# Mutating a minibinder against a phage protein

Target, a phage protein: MGTLTIDGKNKILATLTPTTIVLHNVDPTADPTANKVTQPVAIYFSEPNNGLIASEDTVNITVPASATVSHYSLWDANDKCVATGALSSPQFFAEEGIYVIASVSVDLNK

Starting binder: SSAAAAAGAGGPGPEEITVSLNSAKHLEKLLKNFKDYMKENPDDVPDAMKEVVKLLEVEIKALKKEEA

Every structure and binding outcome here is computed rather than measured.

## E16->S and V52->S

What E16->S with V52->S produces is essentially unaltered predicted binding. In the binder's second helix, S52 keeps valine's contacts with target I12 and T15 and adds a hydrogen bond to T15. Strand position 16 only grazes the target either way. The starting design remains the parent, the best design so far.

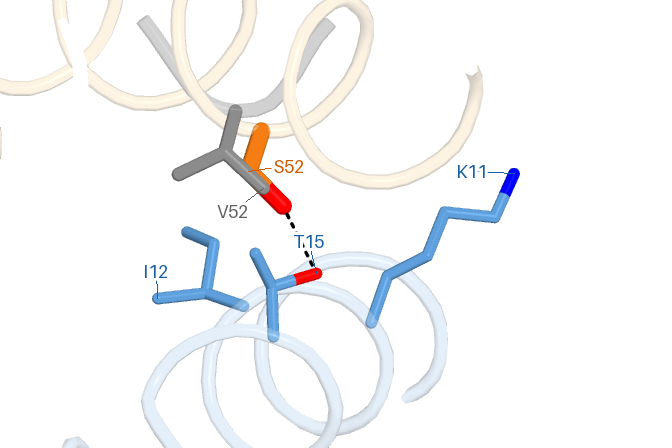
V52->S beside target K11, I12 and T15, with the old side chain gray, the new one orange and target residues blue. Throughout, dashed lines are the polar contacts of just the one model drawn; a bond that most other predictions lack is treated as absent in the text.

## A6->V and L55->Q

The predicted interface for A6->V with L55->Q is far worse than the parent's. Loop residue A6 has no stable contact, whereas L55, in the second helix, lies against target L4, G8 and I12. Polar glutamine may suit that hydrophobic patch poorly, but the mutant cannot be placed reliably.

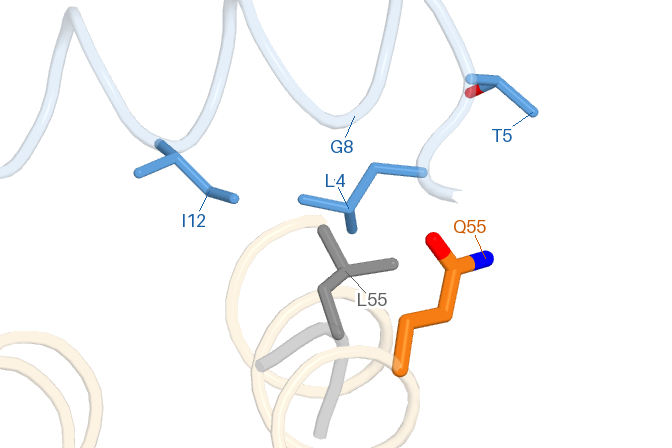
L55->Q beside target L4, G8 and I12.

## E15->P and V52->S

I'd call E15->P with V52->S a predicted winner, and it becomes the parent. Loop residue P15 retains contact with target Y99 and a backbone bond to A102, but loses glutamate's other interactions, including hydrogen bonds to S88 and Y99. Binder S52 again bonds to target T15. The contacts do not explain the gain, though proline may usefully stiffen the loop.

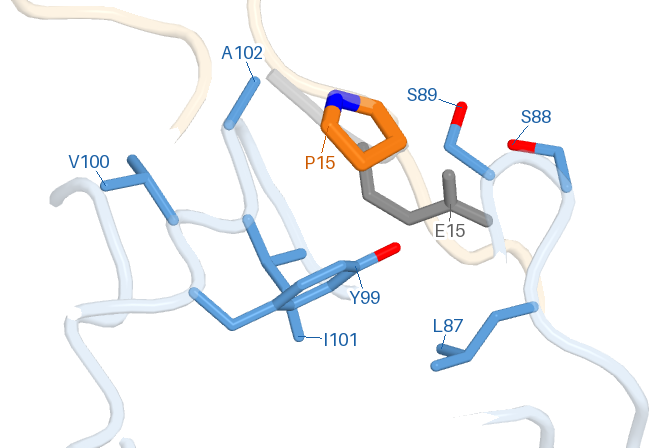
E15->P beside target S88, Y99 and A102.

## S2->N and A48->V

S2->N with A48->V produces tighter predicted binding, and both mutations carry forward. Binder position 2 makes no lasting contact. In the second helix, V48 keeps alanine's backbone bond to target T15 and also reaches K11, so added nonpolar packing is the likelier explanation.

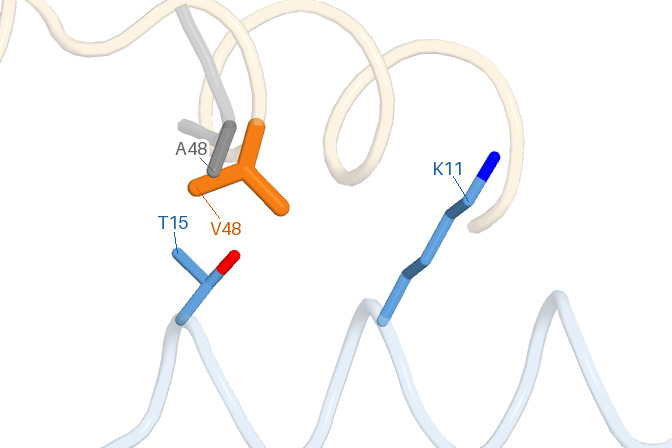
A48->V beside target K11 and T15.

## P15->K and L30->M

The modelled interface for P15->K with L30->M is much worse than the parent's. K15 adds contact with target S89, and first-helix M30 rests on target L16 and V82, which leucine only brushes. However, binder P14 loses target V100. The contacts offer no clear cause for so large a drop.

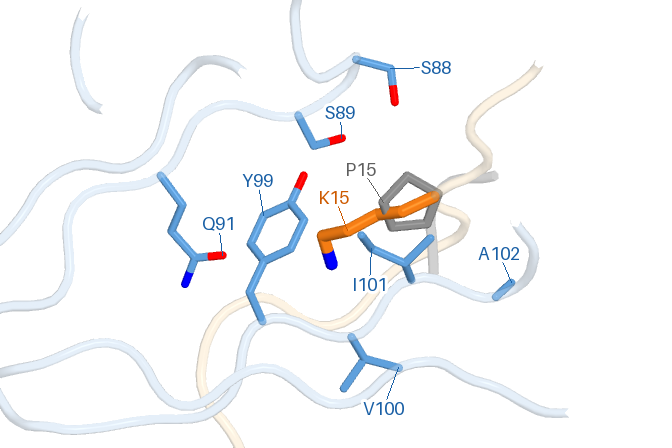
P15->K beside target S89, Y99, V100 and A102.

## V48->I

I'd call V48->I a winner for predicted binding, making it the new parent. Like valine, I48 touches target K11 and bonds through its backbone to T15. With the same partners, its extra carbon may simply cover lysine's hydrocarbon stem better.

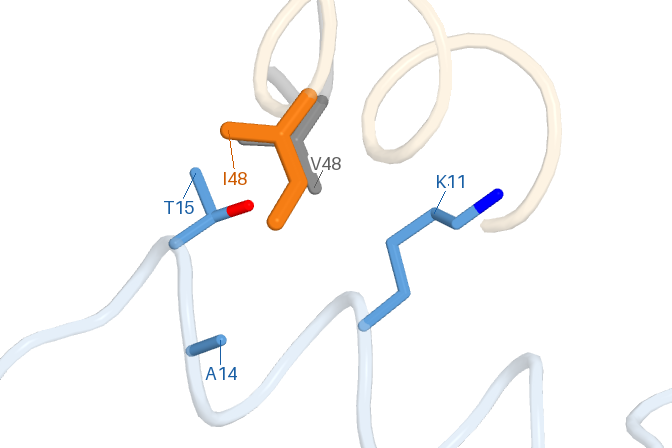
V48->I beside target K11, A14 and T15.

## Y37->F, L56->A, E59->F and A62->Q

What Y37->F, L56->A, E59->F and A62->Q produce is far weaker predicted binding. First-helix F37 still touches target N78. In the second helix, A56 largely loses target I12, and F59 trades hydrogen bonds to target T3 and L4 for packing against L4, K9 and L108. A new bond from Q62 to the target L4 backbone apparently cannot compensate, though no mutation is isolated.

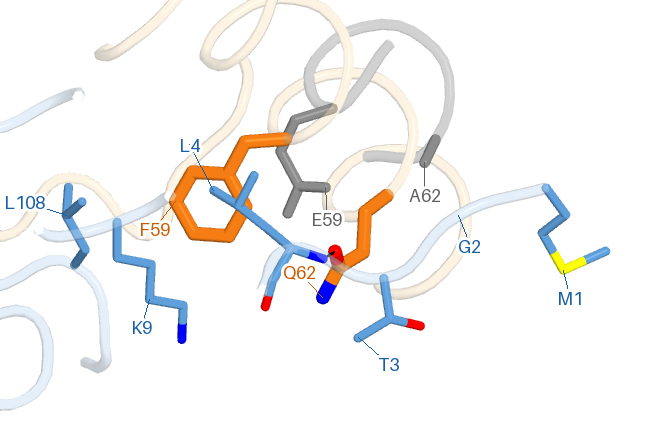
E59->F and A62->Q beside target T3, L4, K9 and L108.

## L30->F and Y37->E

The interface for L30->F with Y37->E is expected to be far worse than the parent's. F30 keeps target L16 and adds V82, while E37 gains a hydrogen bond to target N78. Elsewhere, binder V19 loses target Y72 and binder K29 loses target C81. The added bulk or charge may shift the first helix.

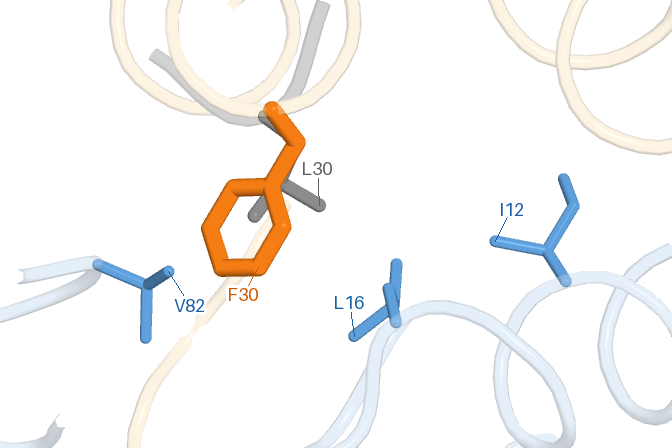
L30->F beside target I12, L16 and V82.

## Y37->M and L63->T

I'd call Y37->M with L63->T a predicted loser by a wide margin. M37 preserves contact with target N78, but second-helix T63 gives up leucine's packing against target M1. Binder S20 and K29 also lose hydrogen bonds. Threonine may be too short and polar here, although either mutation could be responsible.

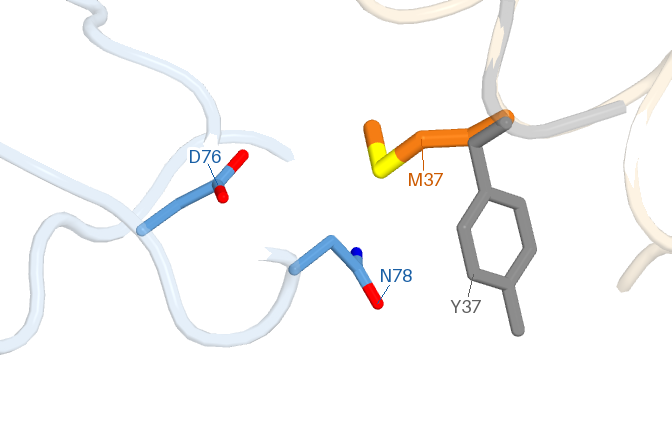
Y37->M beside target D76 and N78.

## N22->R

N22->R produces much weaker predicted binding. In the loop after the binder's strand, asparagine's side chain bonds to the backbone of target K110. Arginine bonds there through its own backbone instead and also touches target M1 and N109. Perhaps a short, neutral amide fits beside this lysine better than a long cation.

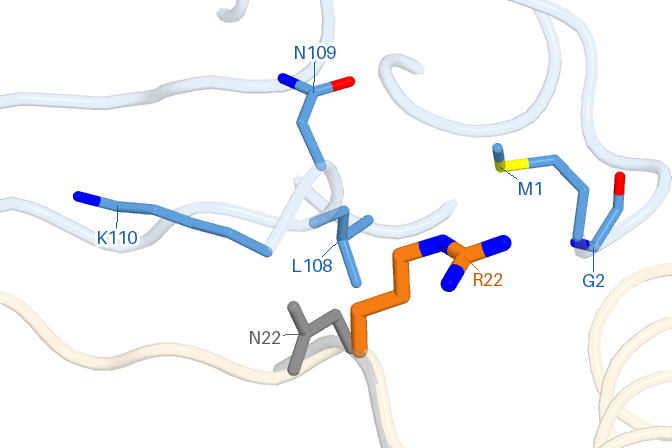
N22->R beside target M1, N109 and K110.

## I17->L and K29->V

The computed interface for I17->L with K29->V is better than the parent's, so both are kept. Strand residue L17 preserves packing against target Y72, I101 and V104 and backbone bonds to S103 and S105. First-helix V29 loses lysine's hydrogen bond to target C81, which therefore looks dispensable. No new contact explains the improvement.

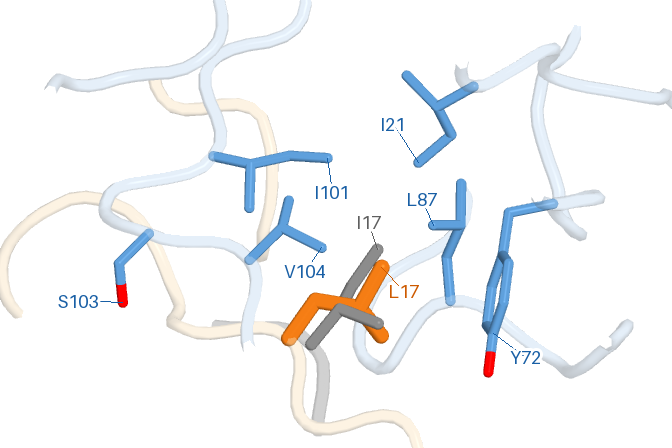
I17->L beside target Y72, I101 and V104.

## E59->K

I'd call E59->K a heavy loser for predicted binding. Glutamate hydrogen-bonds to the backbone of target T3 and L4 and to the T3 side chain, whereas lysine merely touches L4. Backbone NH groups need an acceptor, which a carboxylate supplies and lysine's ammonium group cannot. That probably explains the loss.

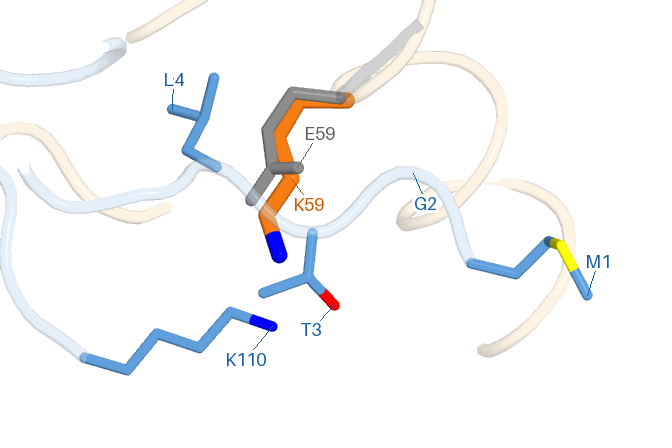
E59->K beside target G2, T3 and L4.

## A5->G, L27->T, S52->L and L55->V

What A5->G, L27->T, S52->L and L55->V produce is far weaker predicted binding, with no trustworthy binding geometry. Binder A5 and L27 have little or no contact to lose. Leucine cannot make S52's hydrogen bonds to target K11 and T15, and valine shortens L55's reach toward target L4 and G8. Either could matter, but the cause is unresolved.

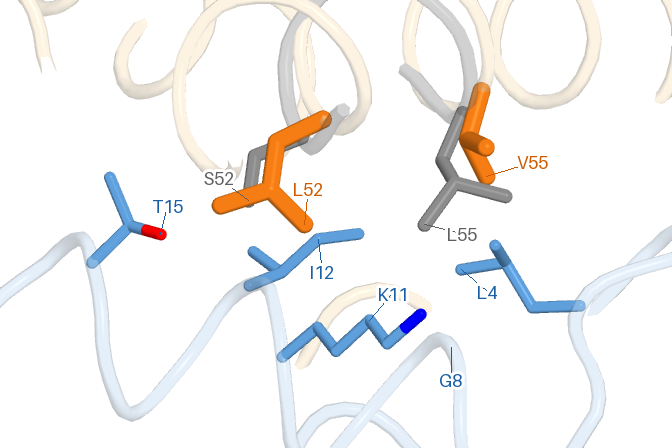
S52->L and L55->V, laid onto the parent's pose, beside target L4, G8, K11, I12 and T15.

## A4->E and L17->M

The predicted interface for A4->E with L17->M falls far below the parent's. Binder loop position 4 has no stable contact. M17 keeps the strand's backbone bonds but exchanges target V104 for L87, suggesting that a branched side chain fills this pocket better than flexible methionine.

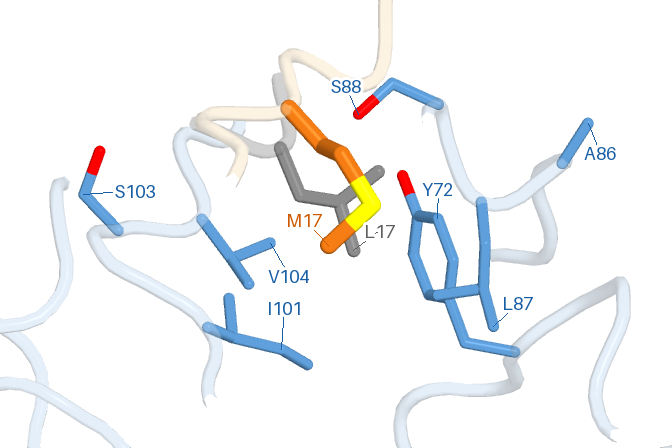
L17->M beside target Y72, L87, I101 and V104.

## F34->Y and E40->R

I'd call F34->Y with E40->R, both in the first helix, a big predicted loser. Y34 stays against target T15 and L16 and adds hydrogen bonds to T15 and D76. R40 replaces a salt bridge to target K80 with a nearby like charge. Repulsion is a plausible cause, and burying tyrosine's hydroxyl may also be costly.

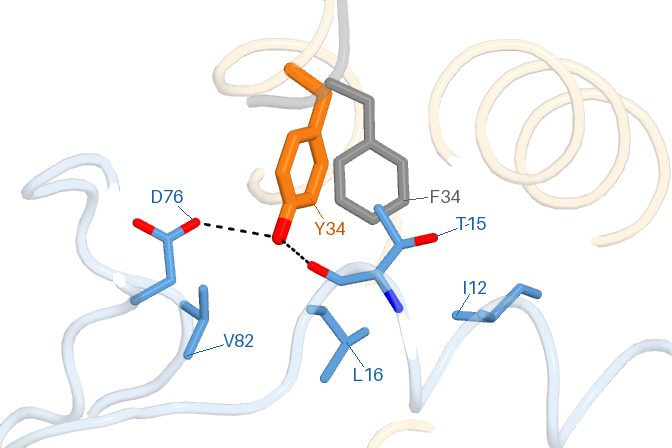
F34->Y beside target T15, L16 and D76.

## E16->H, S20->Y, Y37->F and A62->V

E16->H, S20->Y, Y37->F and A62->V produce tighter predicted binding, and this mutant becomes the parent. Where glutamate only skims the surface, H16 meets target A102 and hydrogen-bonds to S103. Strand residue Y20 trades serine's bond to target K110 for packing against D107. F37 retains target N78, and the larger V62 settles against target G2 and T3. Broader coverage may help, but the credit cannot be divided.

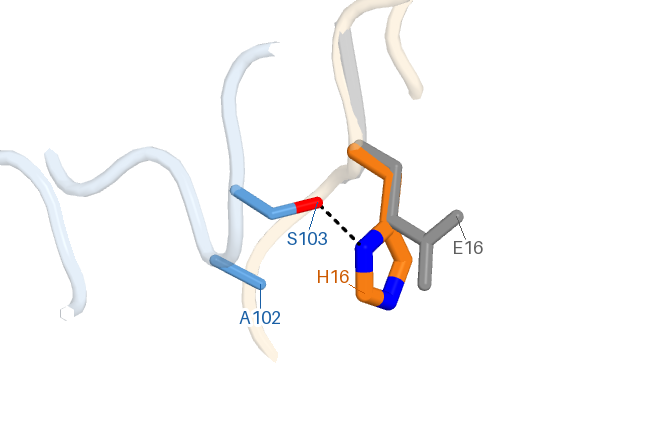
E16->H beside target A102 and S103.

## A4->I and D36->N

The modelled interface for A4->I with D36->N is about equal to the parent's, so neither is kept. Binder I4 finds no stable partner, and first-helix N36 loses aspartate's glancing contact with target K80. Binder E40's salt bridge also disappears, suggesting that it is not essential.

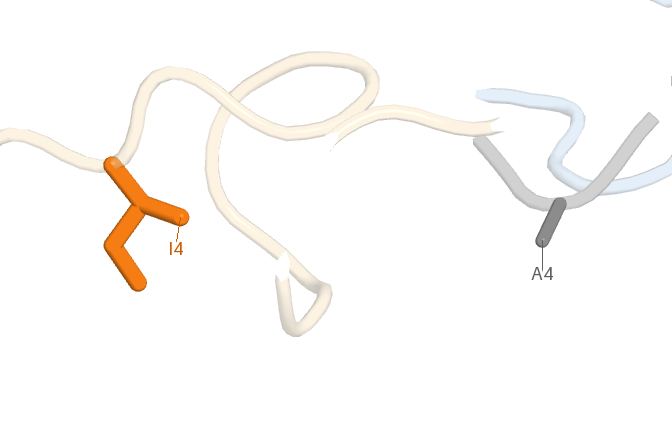
A4->I, with the old binder laid onto the new pose and no target residue near enough to draw.

## Y20->F and F34->Y

I'd call Y20->F with F34->Y a predicted loser by a long way. F20 still lies against target D107, while Y34 keeps its packing and adds hydrogen bonds to the backbone of target I12 and L16. Both mutants containing Y34 fare badly, hinting that its bonds do not repay the cost of stripping water from the hydroxyl, although neither isolates it.

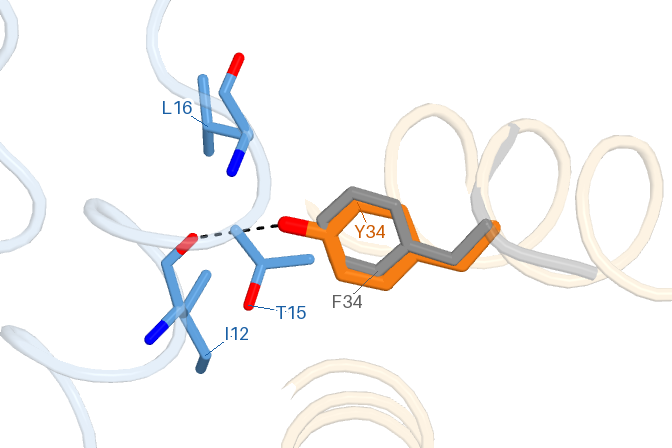
F34->Y beside target I12, T15 and L16.

## What the target wants

The best design overall: SNAAAAAGAGGPGPPHLTVYLNSAKHLEVLLKNFKDFMKENPDDVPDIMKESVKLLEVEIKVLKKEEA

It carries S2->N, E15->P, E16->H, I17->L, S20->Y, K29->V, Y37->F, A48->I, V52->S and A62->V. It is predicted to bind far better than the start, with a confidently modelled interface.

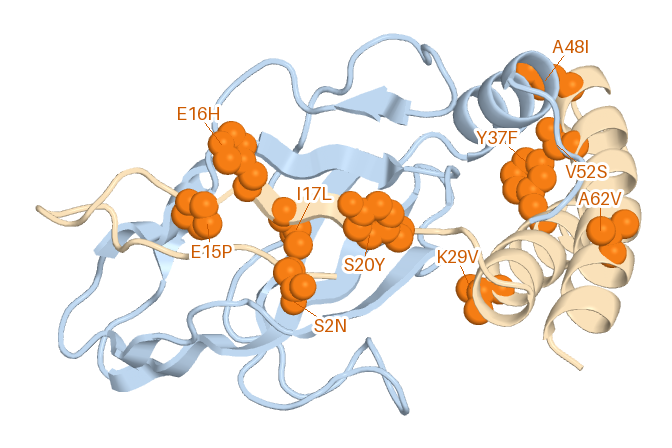
The final complex, with the target pale blue, the binder pale orange and side chains that differ from the start as orange spheres.

The predictions favor a binder whose backbone, from positions 15 to 21, pairs with target A102, S103, S105 and D107. Branched hydrophobic residues at binder 17, 19 and 21 cover target Y72, I101, V104, V106 and L108, followed by asparagine at binder 22.

Along the target's helical region, they favor nonpolar binder residues L30, F34, I48, L55 and L56, with small, polar S52 bonding to target T15. Near the target's N-terminus, they favor an acceptor at binder 59, with hydrophobic residues at 62 and 63. Single mutations give the firmest support to N22, I48 and E59.

The predictions argue against arginine at binder 22 and lysine at 59. Less certainly, because these come with other mutations, they disfavor methionine at 17, larger residues at 30, tyrosine at 34, a polar or shorter residue at 55, and positive charge facing target K80. Extra contacts alone do not guarantee better predicted binding.